Client: Which surface of the target, the protein NrdI, does my 73-residue minibinder cover?

The target sequence is: MDTQDTQRERELSAPEIPAETEEGSAALGAVVYFSSASENTSRFIKNCHLEKQGINVYRIPLRPKEPALNVDEPYILVVPTYGGGNPKKAVPVQVKKFLNDPANRAGIQGVIASGNTNFGEAFCAAGDMISAKCKVPFMYYFELMGTQQDREKVTRGVVDFFTRRKTAQANTAQS

The starting binder is: MEELVKKIKEFLKKIGLDPILTEEEIEEIAKMVIEAEEKGDIKLFIDKSREYLFSVGSSLTKEQKEEIYNLAA

Modelled complex:
Amino acid sequence: MDTQDTQRERELSAPEIPAETEEGSAALGAVVYFSSASENTSRFIKNCHLEKQGINVYRIPLRPKEPALNVDEPYILVVPTYGGGNPKKAVPVQVKKFLNDPANRAGIQGVIASGNTNFGEAFCAAGDMISAKCKVPFMYYFELMGTQQDREKVTRGVVDFFTRRKTAQANTAQS
Amino acid sequence: MEELVKKIKEFLKKIGLDPILTEEEIEEIAKMVIEAEEKGDIKLFIDKSREYLFSVGSSLTKEQKEEIYNLAA
């Protein structure tokens, strides 16, 4: 049974009865991202088409009146670097708020950051600061809006990351 | 080369990441360590390994990479 040709059949979306270890999740993994009003990160993520690969995609709220986001599954965080060269201001306040919730913090598996090389030593500093504080890998970085190559690398890297973890988990449980 | 690969495998097993990386991938990491150590440039290893590891669906923290780099000493 070929996974690519069954996308249409999976749109009928009766959940197949999952294996016991998979019952709580229909997704391979998740991405949580923040994007400013410029929408650069949002556009980058939309053009990765991660949902077609079984990756849930969540956006951290831009505005304080929006409901707080809670993510109960493992995820990779994708964020722009702020601060105009000041690393202490590199992490957007909306991202700090999201990660200050212990339930959200527990799920982070790694961080991908964008930056501006004009920031000098603060280039992609959000990735450095988040990875250090949350004790997760700084997985990938790209400049500004990213290239098509960046989107391809992020898509493949995210999907493969969760695939490897799922495969490793299954092998440990089976042996 | 073989000695470094063995040390990297032992480190990865100790931190619970065996068998997430394949033998071939560990060999590539070892090559990057050797190149970076020859230049005295741990940052070269950290940056190159980030790109490589993500390309194969893996990653390591900065601290884990620093420990791996020091295995070559």

Consultant: It covers strand residues I112, Y140 and Y141, the loop from K135 to M139, and a helical face from K153 to A168. Every target residue we discuss is numbered above 73; lower numbers are the binder's. All structures and binding outcomes here come from computation rather than measurement.

Client: What happens with E25R, F54Y and S55N?

Consultant: E25, in helix 2, forms a salt bridge with R164. In helix 3, F54 nestles against I112, M139, Y140, V154 and G157, while S55 grazes R156 and D160. Predicted binding is sharply reduced, with no reliable pose. Arginine may repel R164, and tyrosine's hydroxyl may suit the greasy pocket poorly.

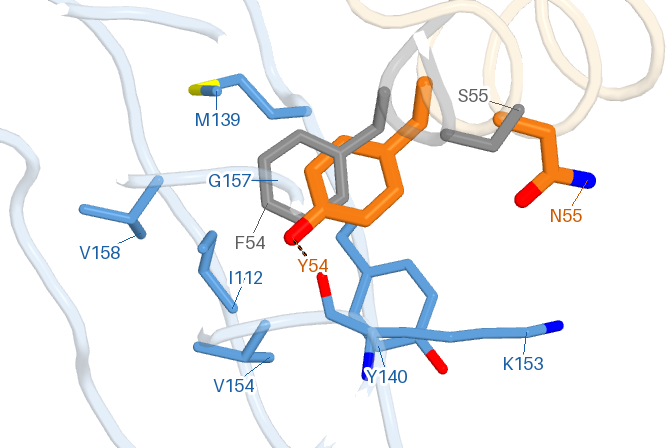
F54Y and S55N near I112, M139 and V154, with old side chains gray, new ones orange and target residues blue. In every panel, a dashed line is a polar contact in that particular model; the text counts only contacts that most of the models share.

Client: And E25Y, F54S and L60Y?

Consultant: Besides the salt bridge and pocket residue, this changes loop residue L60, which brushes P137. Predicted affinity decreases greatly, and no dependable complex emerges. Losing both the charge and the pocket's ring is a plausible cause.

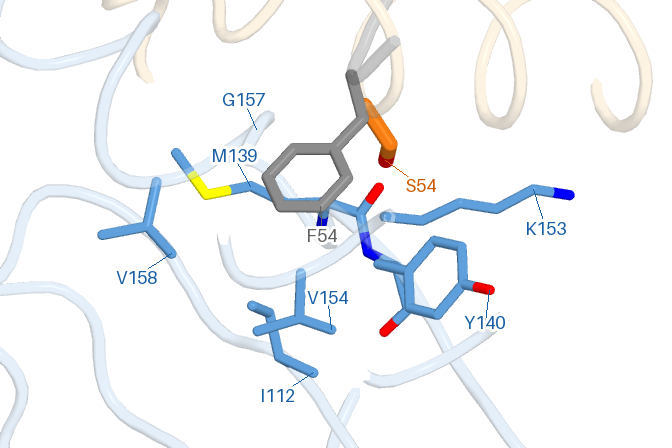
F54S, overlaid on the earlier pose, near I112, M139 and V154.

Client: What about L17Q with D47E?

Consultant: Neither L17, in a loop, nor D47, in helix 3, has a steady target contact. Predicted binding is improved, so this variant becomes the baseline. E47 hydrogen-bonds to Y141, probably thanks to its longer reach, while Q17 makes no steady contact. Their separate contributions are unknown.

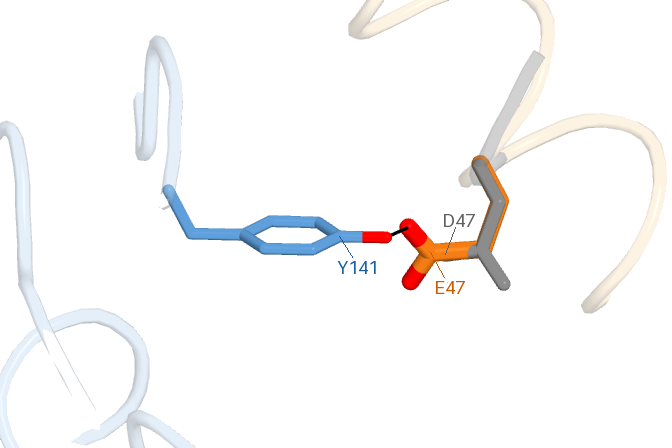
D47E beside Y141.

Client: How do E25I, G57Q and S59K fare?

Consultant: E25 pairs with R164. In the loop after helix 3, G57 skims G157, D160, F161 and R164, and S59 rests on P137 and M139. The combination is computed to be very unfavorable, with placement uncertain. Isoleucine cannot form the salt bridge, and the larger loop residues may crowd the target.

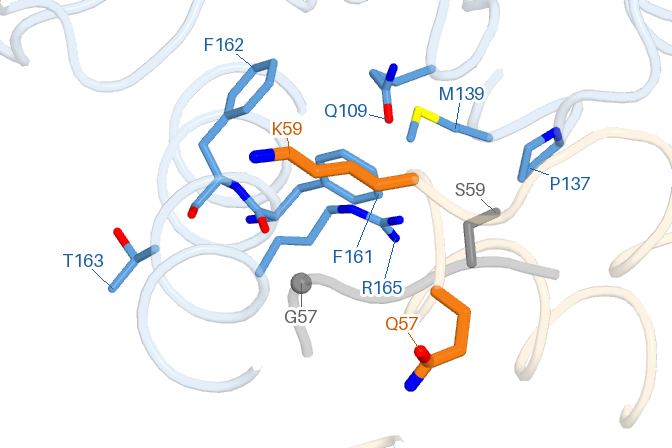
S59K and G57Q, overlaid on the earlier pose, near P137, M139 and F161.

Client: Suppose we make E47W and L60N?

Consultant: E47 bonds to Y141, and L60 lightly touches P137. Predicted affinity decreases steeply. W47 lies against Y141, N60 stays peripheral, and binder E51 gains a salt bridge with K153, but binder R50 loses its packing on Y141. The bulky ring may displace a better arrangement.

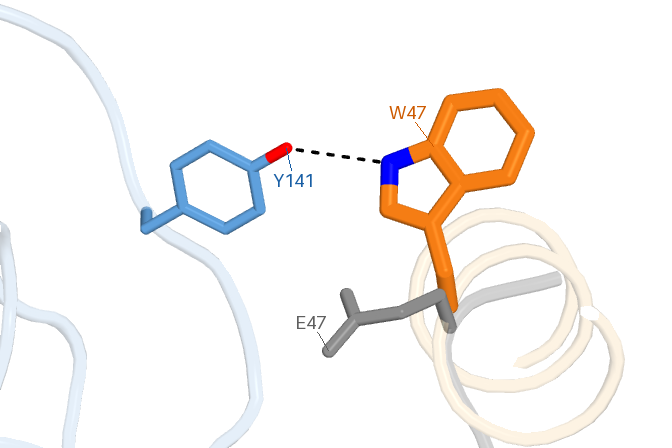
E47W beside Y141.

Client: What about L21I, E47P and S59H?

Consultant: Loop residue L21 grazes R164, E47 bonds to Y141, and S59 meets P137 and M139. Predicted binding is greatly reduced. I21 still grazes R164, but the pose shifts: H59 now meets F161 and bonds to R165, P47 has no steady contact, and R50 loses its hydrogen bond to the F138 backbone. Proline may distort helix 3.

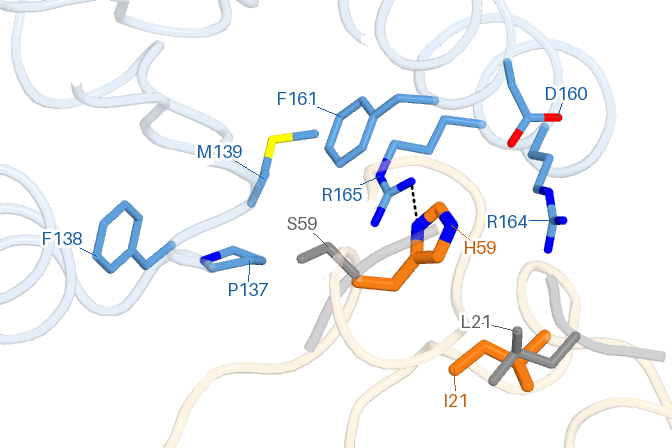
S59H and L21I near P137, F161, R164 and R165.

Client: And E25Y, R50L and V56W?

Consultant: E25's side chain and V56's backbone both hold R164. R50, in helix 3, bonds to the F138 backbone and lies along F138, M139 and Y141. This is computed to be highly unfavorable, without a trustworthy pose. Removing polar anchors from separate patches could explain it.

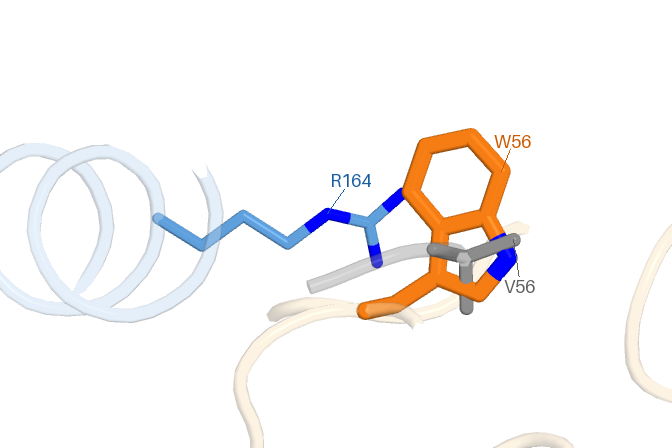
V56W, overlaid on the earlier pose, beside R164.

Client: How about R50M, F54D and G57I?

Consultant: R50 grips F138, F54 fills the pocket, and G57 skims the target helix. Predicted affinity decreases drastically, leaving the binding mode unresolved. Burying aspartate among nonpolar residues is probably costly, and methionine cannot reproduce arginine's hydrogen bond.

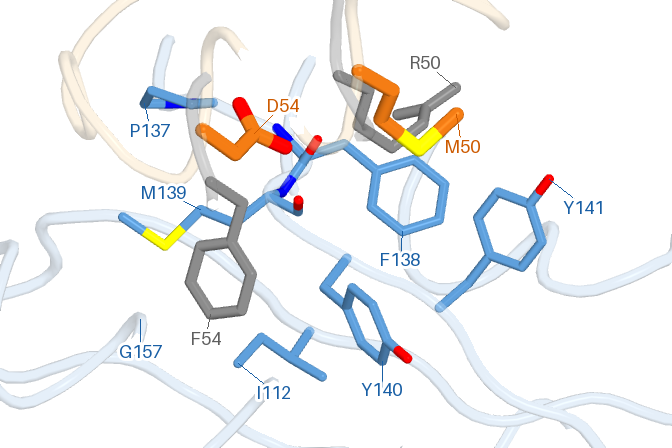
F54D and R50M, overlaid on the earlier pose, near I112, F138 and M139.

Client: What do F54W, S59D and L60F do?

Consultant: F54 occupies the pocket, S59 rests on P137 and M139, and L60 brushes P137. Predicted binding is strongly reduced. W54 reaches I76 and V158 and bonds to the K153 backbone, but gives up V154, while R50 loses its packing on F138. D59 and F60 keep the old contacts. Tryptophan may be oversized, or aspartate unwelcome on a nonpolar patch.

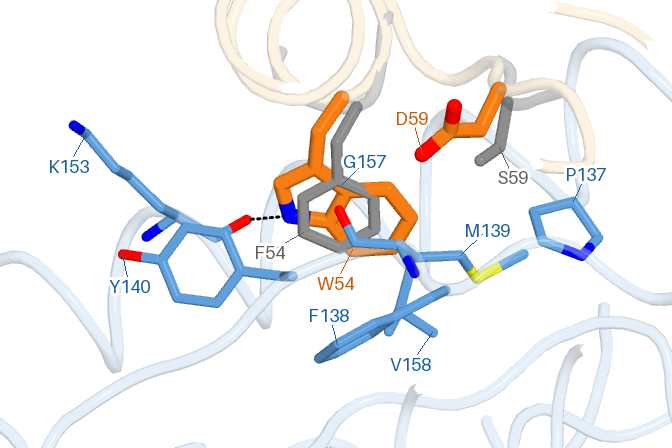
F54W and S59D near P137, M139, K153 and V158.

Client: And I20Y alone?

Consultant: In the baseline, loop residue I20 leans on A168. Predicted affinity increases, and the mutation is carried forward. Y20 packs against R165 and A168 and bonds to R164 through the backbone, while G57 gains a backbone hydrogen bond to R165. The broad ring probably seats the loop better against the target helix.

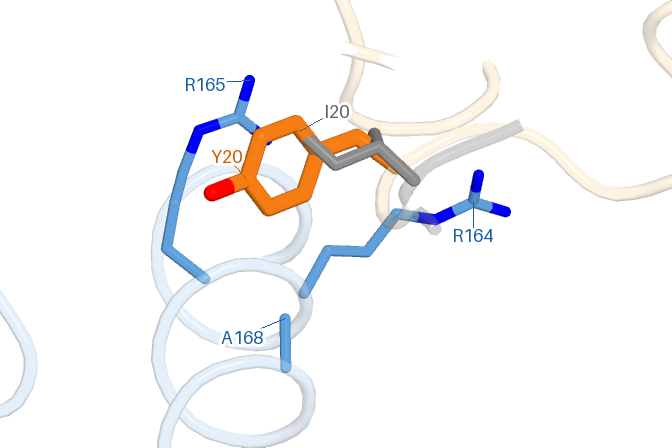
I20Y beside R164, R165 and A168.

Client: What about Y20D, F54M and G57L?

Consultant: Y20 covers R165 and A168, F54 fills the pocket, and G57 bonds to R165. The variant is computed to be very unfavorable and has no credible pose. Both rings are gone, and leucine may not tolerate glycine's backbone geometry.

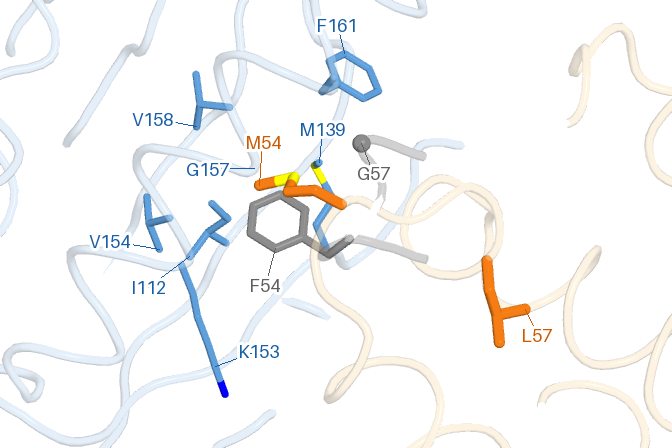
F54M and G57L near I112, M139, V154 and F161.

Client: And F54Y, V56D and S59A?

Consultant: F54 is in the pocket, V56's backbone bonds to R164, and S59 contacts P137 and M139. Predicted binding is heavily reduced, again without a reliable pose. A buried hydroxyl or aspartate disturbing the end of helix 3 could be responsible.

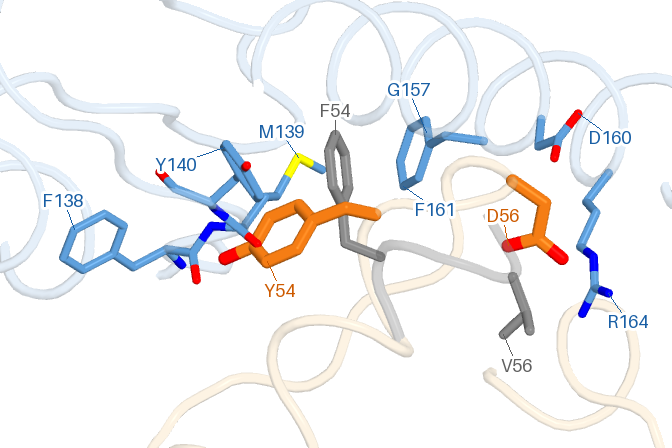
F54Y and V56D, overlaid on the earlier pose, near M139, Y140 and R164.

Client: How do L21I, K43N and S59A fare?

Consultant: L21 grazes R164, K43 in helix 3 has no steady contact, and S59 rests on P137 and M139. Predicted binding is improved, and all three join the baseline. The contacts stay the same, so they don't explain the gain, though alanine may suit that nonpolar patch. L21I and S59A each appeared in a poor variant earlier: a combination's outcome does not settle each member's worth.

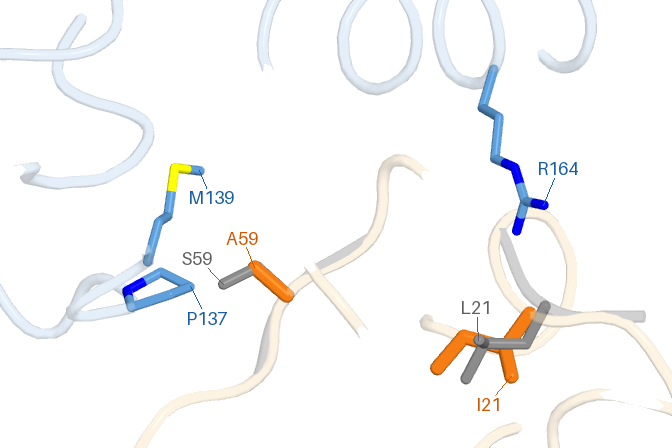
S59A and L21I near P137, M139 and R164.

Client: What about Y20W with E25Q?

Consultant: Y20 lies on R164, R165 and A168, and E25 pairs with R164. Predicted affinity decreases substantially. W20 keeps the backbone bond but packs only on R165, Q25 offers R164 a neutral hydrogen bond, and F54 loses I112. Poorer ring fit and lost charge may both matter.

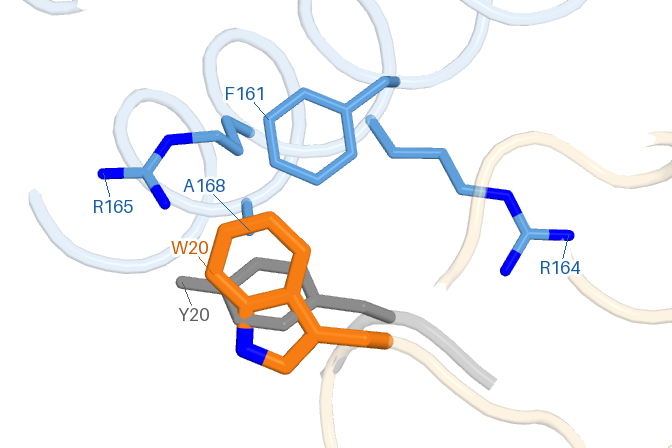
Y20W near F161, R164, R165 and A168.

Client: And F54A by itself?

Consultant: F54 contacts I112, M139, Y140, V154 and G157. Predicted binding is severely reduced. The binder moves, putting A54 against F123, and the links from E47 to Y141, E51 to K153 and V56 to R164 disappear. This single mutation suggests that the ring positions the whole interface.

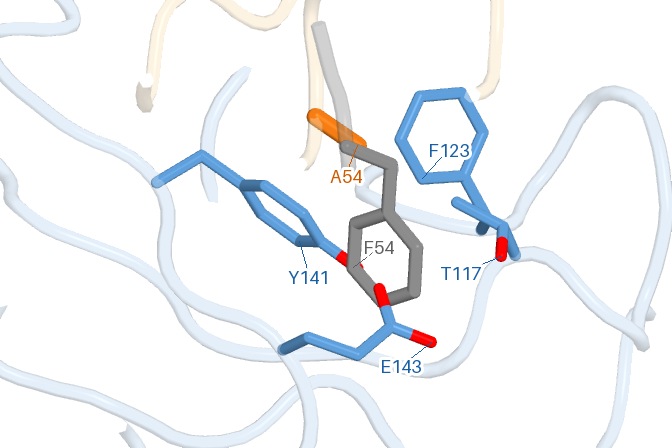
F54A, with the old binder overlaid on the new pose, near T117, F123 and Y141.

Client: How about Q17E, E47D and F54M?

Consultant: Q17 now brushes R165, E47 bonds to Y141, and F54 fills the pocket. Predicted affinity decreases, though less steeply. E17 gains a salt bridge with R165, but the shorter D47 loses Y141, and M54 misses I112. Methionine seems only a partial substitute for the ring.

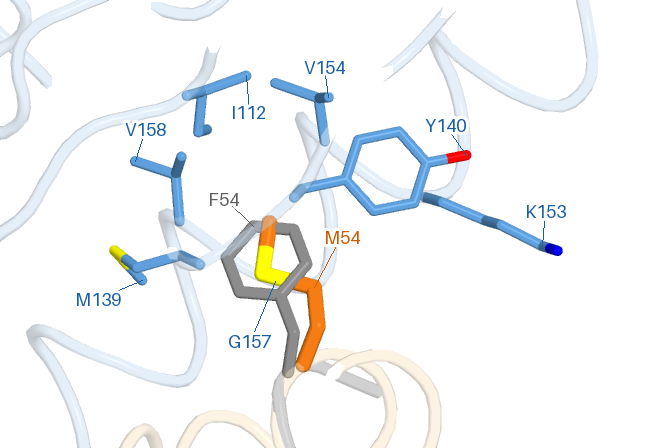
F54M near I112, M139, Y140 and V154.

Client: What does R50Y do?

Consultant: R50 bonds to the F138 backbone and lies along F138, M139 and Y141. The swap is computed to be strongly unfavorable. Y50 packs on M139, Y140 and Y141 and bonds to the Y141 backbone instead, while E47 loses Y141 and F54 loses I112. The rigid ring apparently unsettles its neighbors.

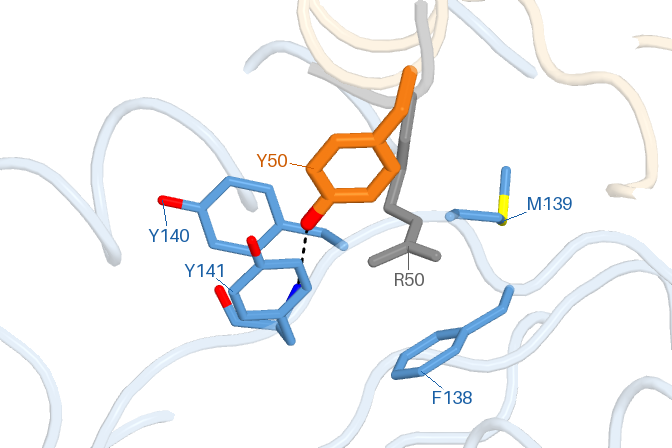
R50Y beside F138, M139, Y140 and Y141.

Client: And Y20H, E47Q and L60M?

Consultant: Y20 covers R164, R165 and A168, E47 bonds to Y141, and L60 grazes P137. Predicted binding is much reduced. H20 slides to T167 and A168 and bonds to N171, while Q47 and M60 make only glancing contact. Binder D18 gains a salt bridge with R164, but F54 loses I112. The new polar contacts probably cannot repay the lost fit.

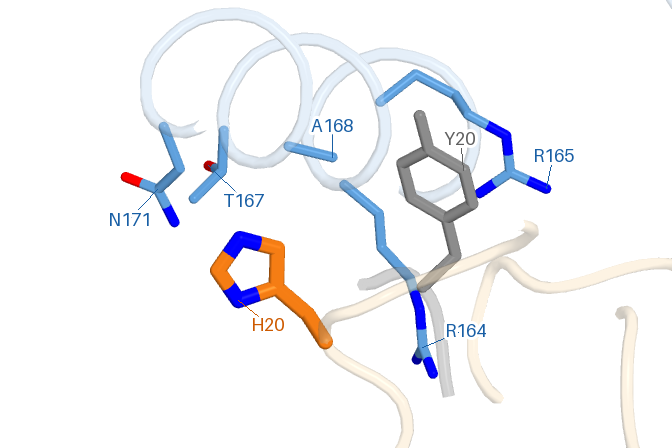
Y20H near R164, R165, T167, A168 and N171.

Client: Which design is best overall?

Consultant: The one carrying L17Q, I20Y, L21I, K43N, D47E and S59A. Its predicted binding is greatly improved over the start, with a confidently modelled interface.

Its sequence is: MEELVKKIKEFLKKIGQDPYITEEEIEEIAKMVIEAEEKGDINLFIEKSREYLFSVGSALTKEQKEEIYNLAA

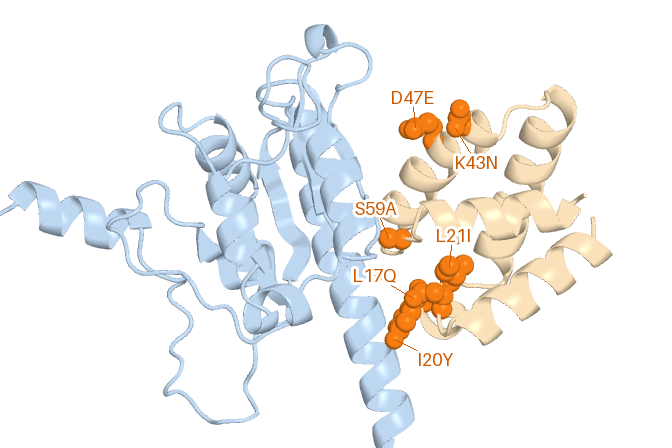
The final complex, target pale blue and binder pale orange, with side chains that differ from the start as orange spheres.

Client: So what does this target want?

Consultant: The predictions favor phenylalanine at 54, reaching I112 in the nonpolar pocket, and arginine at 50, bonding to the F138 backbone. Tyrosine at 20 suits the helix around R165 and A168. Glutamates at 25, 47 and 51 meet R164, Y141 and K153, and V56's backbone also holds R164. Small residues seem best at 57 and 59, with A59 and T61 covering the patch around P137.

The predictions argue against shrinking F54 or swapping R50 for a ring. Less certainly, since those mutations came in groups, avoid a larger or polar residue at 54, bulk at 57 or 59, and loss of the charge at 25. New contacts seldom compensate when these anchors slip.